Interviewer: The target is a PqqD family protein from Tolumonas, with this sequence: MFLVRNPDVPSTEMKGEHVVMDLVSGKYFSLQGTAGVIWQLLSSPHTEAELVTKLAQQYQLDEANCYHDTHPFLEQLLAKGLIVQRD

The starting antibody Fv is: VH: EVQLVESGAEVKKPGSSVKVSCMASGGRFSIAITSWVRQAPGQGLEWMGGIFPAFDIINYAQKFQGRVTITADASTSTVYMELSSLRSEDTAVYYCARLGPEKEGPLYESNTIVWGQGTTVTVSS VL: QSALTQPASLSGSPGQSITISCSGSSSDIGGGNYVSWYQQHPGKAPKLIIYDVSKRPSGVSDRLSGSKSGTTASLTISGLQAEDEADYYCSSLGRGLGWVFGGGTKLTVL

Predicted structure:
């Protein structure tokens, strides 16, 4: 199952942070650090396993610990409608 | 924490313009949505427009289209509101209000609204 | 006309609970809209007391609570005190930075 940015959610990058706008609610979100890297990777479809592998390599982390940190964040992005699942 | 400081009170004649400033201090996030809201004596809150510099978005309430201009200067963390062709019914307190991000779990969300102290504009002949 | 409807005034006695209603359209209240409440004392700027329907900012008394059902948001103040006497506004964020306010409720504590 692939994860990717919701195409109906505009975003922009400003000095090391990604600003993401929910046009329906009028709210916005700021993603910095690792959250920004995940957001950047999800400009193209990735499985969660692919994301975890890339993050663990980039940050020199154990993959199991990286999964435990990444998974709840991806669930939050899905729940907020900022990313979507695709086949 | 973010604080908003507005420019001082103004007394204006009908037909003139006023420009109110709103400087943000104390915040870590340099980009936020800033709105202008006014309150005439004894009346409720009235949204005039807002600016979101991150996306170059500026929107005005229909009532103020053509008379209001909102601009931002990121280098000074200041947002300006200029209202032209003033009338006596524009006598009001003008507030800036900022919707800024606050961490909620691993995500920063725009949940917090902070208000300036208000700028009294009196329009009289 | 306000897009959000509040009662113009309410009164209560010290110690009572009181609820201020805020009714809107499905596009203003009924969806995933950011709903917030403001308290305003005379001569002061509005103060955020409830955000995102039911959450309290730091420093706001737990006597204040918010909720939503359908297209109506509600602010409840329990254990009414003299300092609760103020004007109260509901608001909703929407598309294009649009910000709508209720007409305000003057709360008197007798």
């Amino acid at each position: 199952m692939f994860l990717v940015r919701n195409p109906d959610v505009p975003s922009t990058e400003m000095k090391g942070e990604h600003v993401v706008m929910d046009l329906v609610s009028g709210k916005y979100f700021s993603l910095q650090g690792t959250a920004g890297v995940i957001w950047q990777l999800l400009s193209s479809p990735h499985t969660e396993a692919e994301l975890v592998t890339k993050l663990a390599q980039q940050y020199q982390l154990d993959e199991a610990n990286c999964y435990h940190d990444t998974h709840p964040f991806l669930e939050q992005l899905l729940a907020k409608g900022l990313i979507v699942q695709r086949d | 924490e973010v604080q908003l400081v507005e420019s001082g009170a103004e007394v204006k004649k009908p037909g003139s313009s006023v420009k109110v400033s709103c400087m943000a201090s104390g915040g870590r996030f340099s980009i936020a949505i800033t709105s202008w809201v006014r309150q005439a004596p004894g009346q409720g809150l009235e949204w005039m427009g807002g600016i979101f510099p991150a996306f170059d978005i500026i929107n005005y309430a229909q009532k103020f289209q053509g008379r209001v201009t909102i601009t931002a200067d990121a280098s000074t963390s200041t947002v300006y509101m200029e209202l032209s062709s003033l009338r006596s019914e524009d006598t009001a307190v003008y507030y800036c209000a900022r919707l800024g991000p606050e961490k909620e779990g691993p995500l920063y969300e725009s949940n917090t609204i902070v208000w300036g102290q208000g700028t009294t504009v009196t329009v009289s002949s | 006309q306000s897009a959000l409807t509040q009662p113009a005034s309410l009164s209560g006695s010290p110690g009572q609970s009181i609820t201020i209603s805020c009714s809107g359209s499905s596009s203003d209240i009924g969806g995933g809209n950011y709903v917030s409440w403001y308290q305003q004392h005379p001569g002061k700027a509005p103060k955020l007391i409830i955000y995102d329907v039911s959450k309290r900012p730091s420093g706001v008394s737990d006597r204040l609570s918010g909720s939503k059902s359908g297209t109506t948001a509600s602010l409840t103040i329990s254990g009414l005190q003299a300092e609760d006497e103020a004007d109260y506004y509901c608001s909703s964020l929407g598309r294009g930075l649009g910000w709508v306010f209720g007409g305000g409720t003057k709360l008197t504590v007798l």

Designer: All structures and binding effects here are computed predictions, not measurements.

Interviewer: Numbering each chain sequentially, with H: for heavy, L: for light and no prefix for the target, what comes of H:Ala54 to Ile with L:Gly32 to Arg?

Designer: The variant ranks about the same, so the start remains the reference. In CDR-H2, H:Ile54 extends alanine's Val19 contact to Thr12 and Met14. In CDR-L1, L:Arg32 forms a salt bridge with Asp22 where glycine only grazed Ser25. Losses elsewhere, including H:Leu107 against Phe29, may offset these gains.

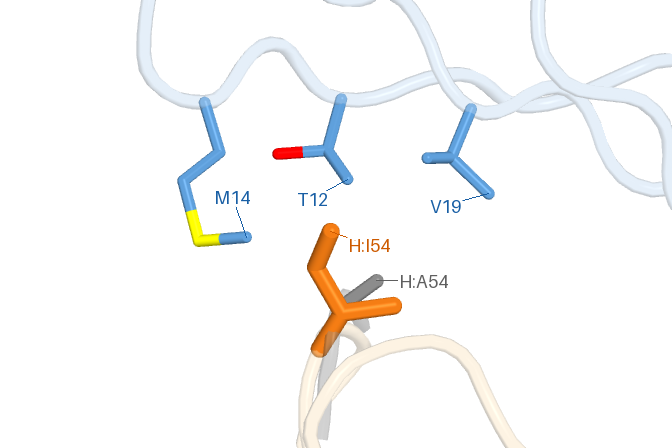
H:Ala54 to Ile near Thr12, Met14 and Val19, with the old side chain gray, the new one orange and target residues blue. Only one of the repeated predictions is pictured each time, with dashes for its possible hydrogen bonds; some don't hold up in repeat predictions, and the text doesn't count them.

Interviewer: What about H:Asn111 to Trp with L:Gly94 to Asn?

Designer: That is predicted to destabilize the complex greatly. H:Asn111 in CDR-H3 hydrogen-bonded to Lys27, and L:Gly94 in CDR-L3 lay lightly against target residues 23 to 26. Either larger side chain might crowd the interface, but the variant has no reliable pose to confirm that.

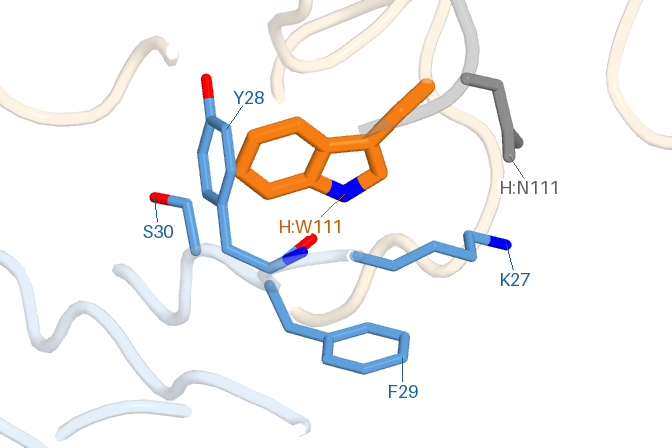
H:Asn111 to Trp, laid onto the reference pose, near Lys27, Tyr28, Phe29 and Ser30.

Interviewer: And H:Phe29 to Tyr with H:Glu109 to Asp?

Designer: It ranks worse. Neither residue at H:29, in CDR-H1, holds a steady contact. In CDR-H3, H:Glu109 formed salt bridges with Lys27 and Lys80, while aspartate keeps only Lys80, probably being too short to span both. H:Ser110 also loses its backbone pairing with Tyr28.

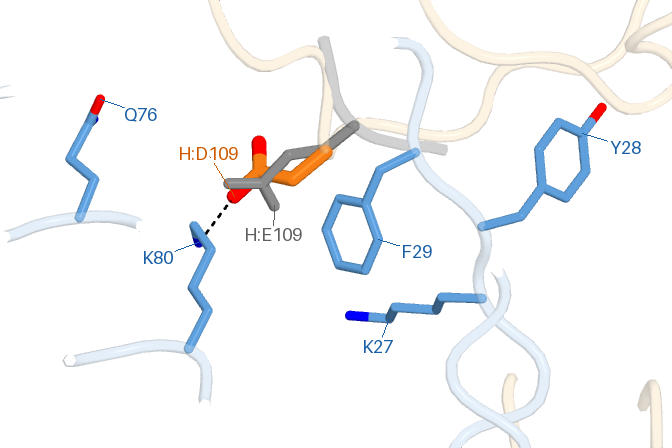
H:Glu109 to Asp among Lys27, Tyr28, Phe29, Gln76 and Lys80.

Interviewer: How does H:Ile31 to Gly with H:Leu99 to Asn fare?

Designer: Predicted binding is essentially unchanged, and the reference stays. These CDR-H1 and CDR-H3 residues both give up backbone hydrogen bonds to Tyr28, leaving only glancing contacts. Those bonds may be dispensable, or new packing of H:Phe29 against Val19 may compensate.

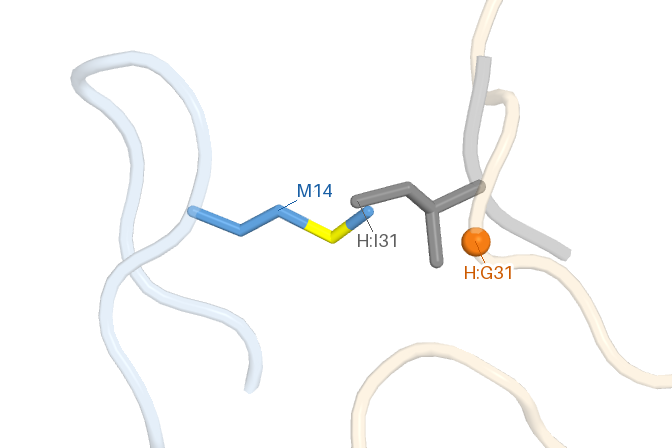
H:Ile31 to Gly near Met14.

Interviewer: What happens with H:Ser110 to Pro and L:Tyr34 to Ser?

Designer: The pair is expected to hurt. H:Ser110 in CDR-H3 bonded to the Tyr28 backbone through both its main chain and its hydroxyl. Proline, with neither an amide hydrogen nor a hydroxyl, merely rests there. In CDR-L1, serine also gives up most of tyrosine's contact with Lys27, so either mutation could be responsible.

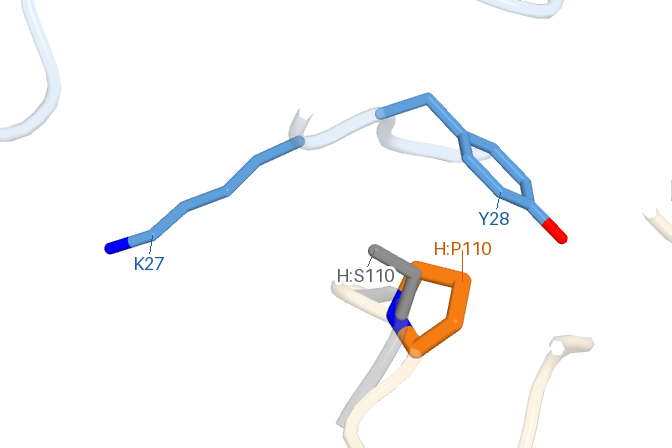
H:Ser110 to Pro beside Lys27 and Tyr28.

Interviewer: Suppose H:Tyr108 to Leu comes with H:Ser110 to Leu?

Designer: The variant is predicted to bind worse. Both CDR-H3 positions keep their backbone pairing, with Ser30 and Tyr28 respectively. However, H:108 stops packing against Ser30, and H:110 trades its hydroxyl bond for contact with Phe29. The pose shifts, adding some hydrogen bonds but separating H:Phe52 from Met21.

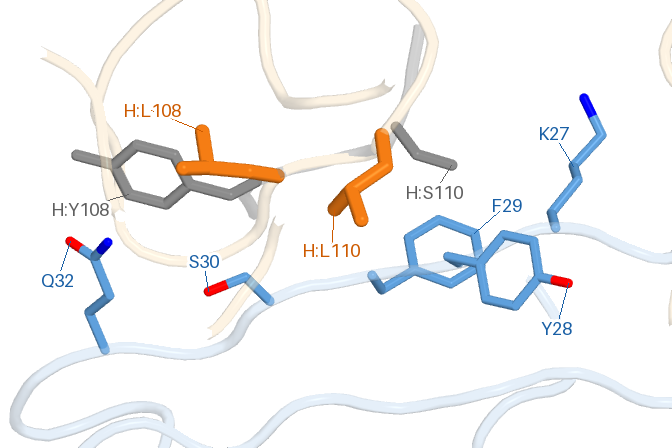
H:Tyr108 to Leu and H:Ser110 to Leu along Lys27, Tyr28, Phe29, Ser30 and Gln32.

Interviewer: What of H:Phe29 to Ser with H:Asn111 to Phe?

Designer: It ranks far worse. H:29 still has no stable contact. H:Phe111 leans on Tyr28 instead of bonding to Lys27, and H:Glu109 loses its Lys27 salt bridge. A ring at H:111 may disturb that polar region, which would fit the tryptophan variant, though neither was tested alone.

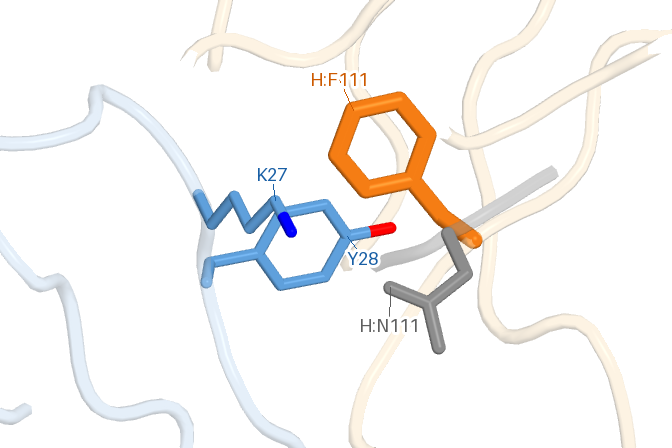
H:Asn111 to Phe near Lys27 and Tyr28.

Interviewer: And H:Asn111 to Arg by itself?

Designer: This is predicted to stabilize the complex, and it becomes the reference. Arginine drops the Lys27 hydrogen bond and has no lasting target contact, so its own contacts don't explain the gain. The effect may be indirect: H:Tyr108 now packs against Gln32, and L:Tyr34 pairs with the Ser25 backbone. A flexible polar side chain seems to suit H:111 better than a ring.

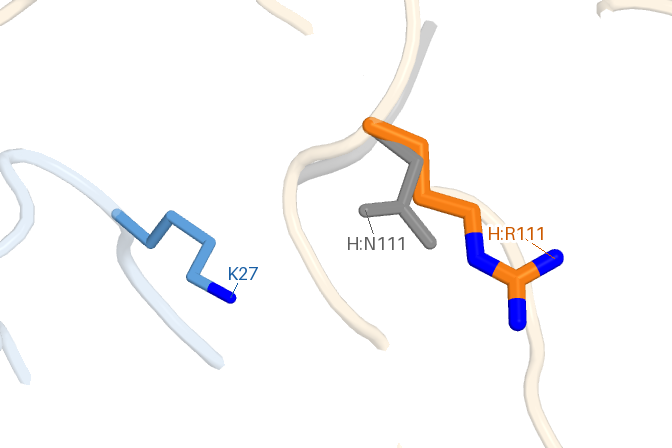
H:Asn111 to Arg near Lys27.

Interviewer: With that arginine in place, what does H:Ile57 to Val with L:Asp52 to Gly do?

Designer: It is predicted to diminish binding. Valine loses isoleucine's faint CDR-H2 contact with Met21. The likelier cost is in CDR-L2, where glycine removes the carboxylate that formed a salt bridge with Lys27.

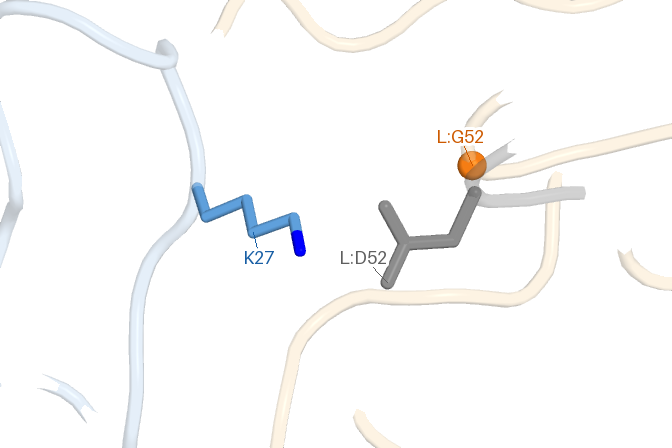
L:Asp52 to Gly near Lys27.

Interviewer: How about H:Phe52 to Glu?

Designer: That mutation alone is expected to hurt badly. The CDR-H2 phenylalanine sat against Met21 and Tyr28, and with glutamate no dependable pose emerges. Replacing a ring with a charge on this hydrophobic surface probably sacrifices packing and makes burial costly.

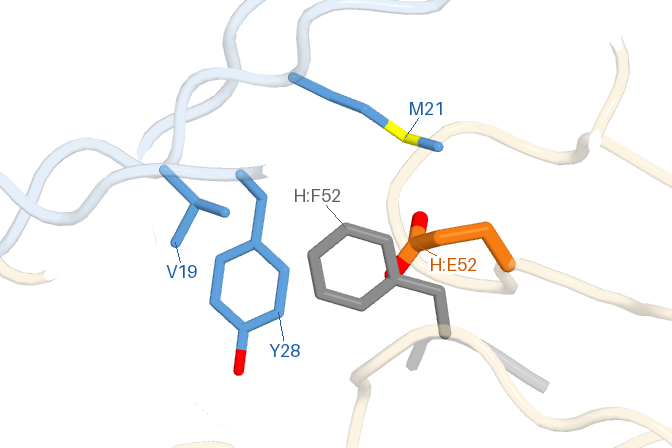
H:Phe52 to Glu near Val19, Met21 and Tyr28.

Interviewer: What follows from H:Ala32 to Gly with H:Leu107 to Met?

Designer: The variant ranks better and takes over as the reference. H:32 in CDR-H1 only brushes Tyr28 either way. In CDR-H3, methionine keeps leucine's contacts with Phe29, Leu31, Gln76 and Lys80 and adds Leu77. Its longer, flexible chain plausibly fits better between the target's strand and helix, though glycine may contribute. The gain comes despite H:Glu104 losing a salt bridge to Lys80.

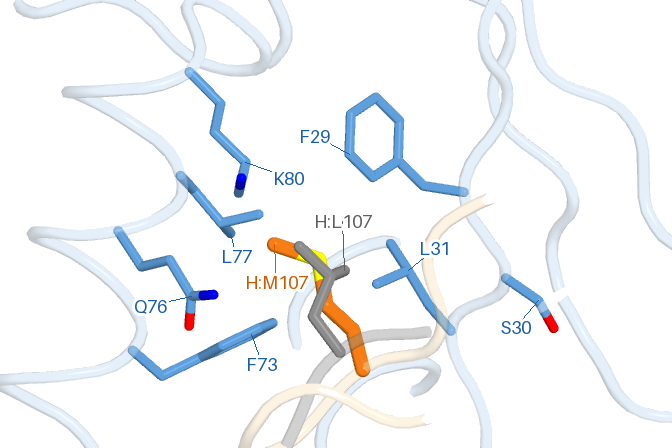
H:Leu107 to Met among Phe29, Leu31, Phe73, Gln76, Leu77 and Lys80.

Interviewer: And H:Ser110 to Val with L:Gly32 to Pro?

Designer: Predicted binding is far worse. Valine retains the backbone pairing with Tyr28 but lacks serine's hydroxyl bond. L:Pro32 sits more firmly than glycine against Val24 and Ser25, yet nearby L:Tyr34 loses its Ser25 bond and Lys27 packing. Every H:Ser110 replacement so far removes the hydroxyl and ranks worse, although always alongside another mutation.

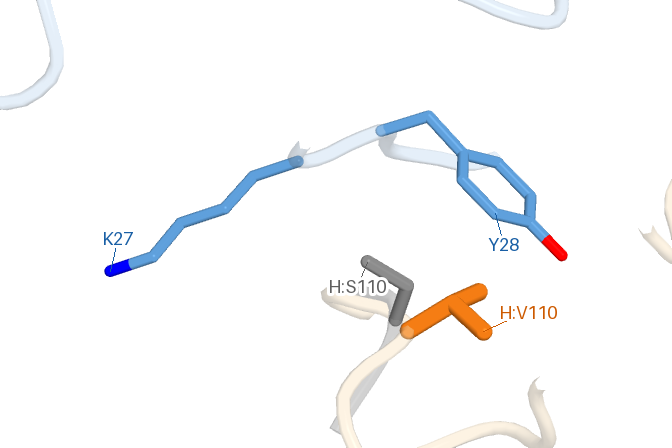
H:Ser110 to Val beside Lys27 and Tyr28.

Interviewer: What about H:Tyr108 to Leu with L:Arg95 to Tyr?

Designer: They are predicted to destabilize the complex severely. Leucine keeps the backbone pairing with Ser30 but loses the ring's packing against Ser30 and Gln32, and H:Pro106 leaves Phe73. In CDR-L3, tyrosine touches Leu23 as arginine did. Both H:Leu108 variants suggest the ring matters, without isolating it.

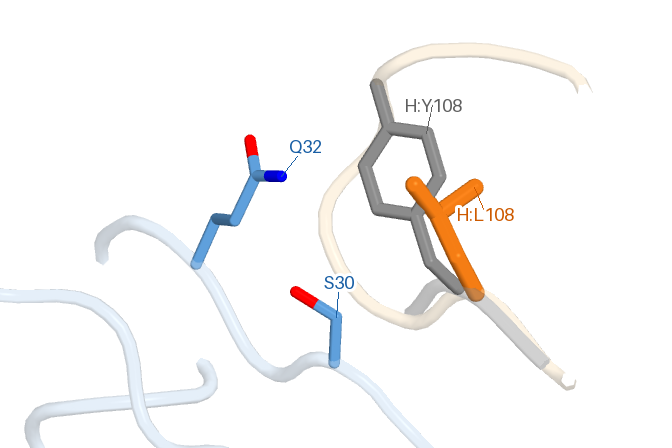
H:Tyr108 to Leu near Ser30 and Gln32.

Interviewer: How does H:Gly32 to Arg with L:Leu93 to His compare?

Designer: It ranks worse. H:32 still only skims Tyr28. In CDR-L3, leucine grazed Ser25 and Gly26, while histidine grazes just Ser25. L:Tyr34 also loses its backbone bond to Ser25, but these small changes offer no clear explanation.

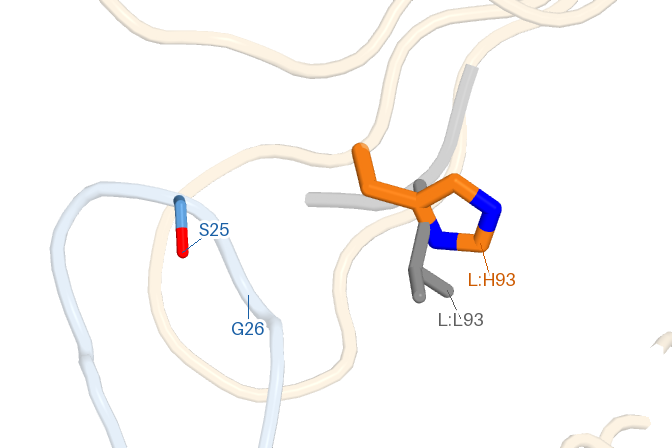
L:Leu93 to His near Ser25 and Gly26.

Interviewer: And H:Gly32 to Pro with L:Leu93 to Ser?

Designer: This is predicted to boost binding, making it the new reference. Proline packs against Tyr28, which glycine hardly reached, and may stiffen CDR-H1. Nearby, H:Ser30 gains hydrogen bonds to Glu17, while H:Arg28 loses its salt bridge there. L:Ser93 only grazes Ser25, and the L:Tyr34 bond disappears here too, so that loss alone cannot explain the previous result. The contacts point toward proline, but the mutations aren't separated.

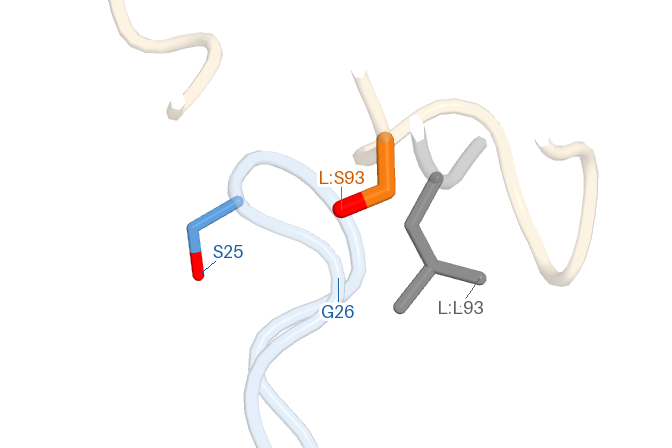
L:Leu93 to Ser near Ser25 and Gly26.

Interviewer: Which design is best overall?

Designer: That one, which ranks far better than the start and has a confidently predicted interface. It carries H:Ala32 to Pro, H:Leu107 to Met, H:Asn111 to Arg and L:Leu93 to Ser.

Its sequence is: VH: EVQLVESGAEVKKPGSSVKVSCMASGGRFSIPITSWVRQAPGQGLEWMGGIFPAFDIINYAQKFQGRVTITADASTSTVYMELSSLRSEDTAVYYCARLGPEKEGPMYESRTIVWGQGTTVTVSS VL: QSALTQPASLSGSPGQSITISCSGSSSDIGGGNYVSWYQQHPGKAPKLIIYDVSKRPSGVSDRLSGSKSGTTASLTISGLQAEDEADYYCSSSGRGLGWVFGGGTKLTVL

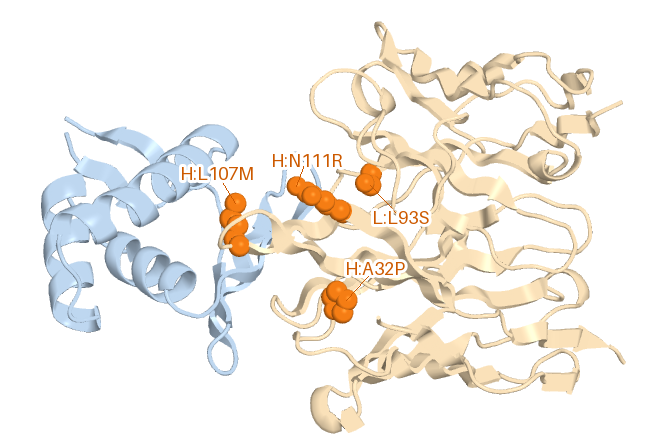
The whole final complex, with the target pale blue, the binder pale orange and side chains that differ from the start as orange spheres.

Interviewer: So what does this target want from a binder?

Designer: The predictions favor a CDR-H3 that pairs with the target backbone at Tyr28 and Ser30, with tyrosine at H:108 and serine's small hydroxyl side chain at H:110. Beside them, they favor a flexible hydrophobic residue such as H:Met107, reaching Phe29, Phe73, Leu77 and Leu82.

The surface around Val19, Met21 and Tyr28 suits nonpolar partners: the rings of H:Phe52 and H:Phe55, with H:Pro32 and H:Ile33 against Tyr28. The lysines suit acids, with H:Glu109 long enough to reach both Lys27 and Lys80, and L:Asp52 also meeting Lys27. Arginine is favored at H:111 even without direct contact.

The clearest thing to avoid is glutamate in place of H:Phe52. On the less certain evidence of paired mutations, the predictions also disfavor aromatics at H:111, replacing H:Tyr108 or H:Ser110, and shortening or removing the acids that meet Lys27.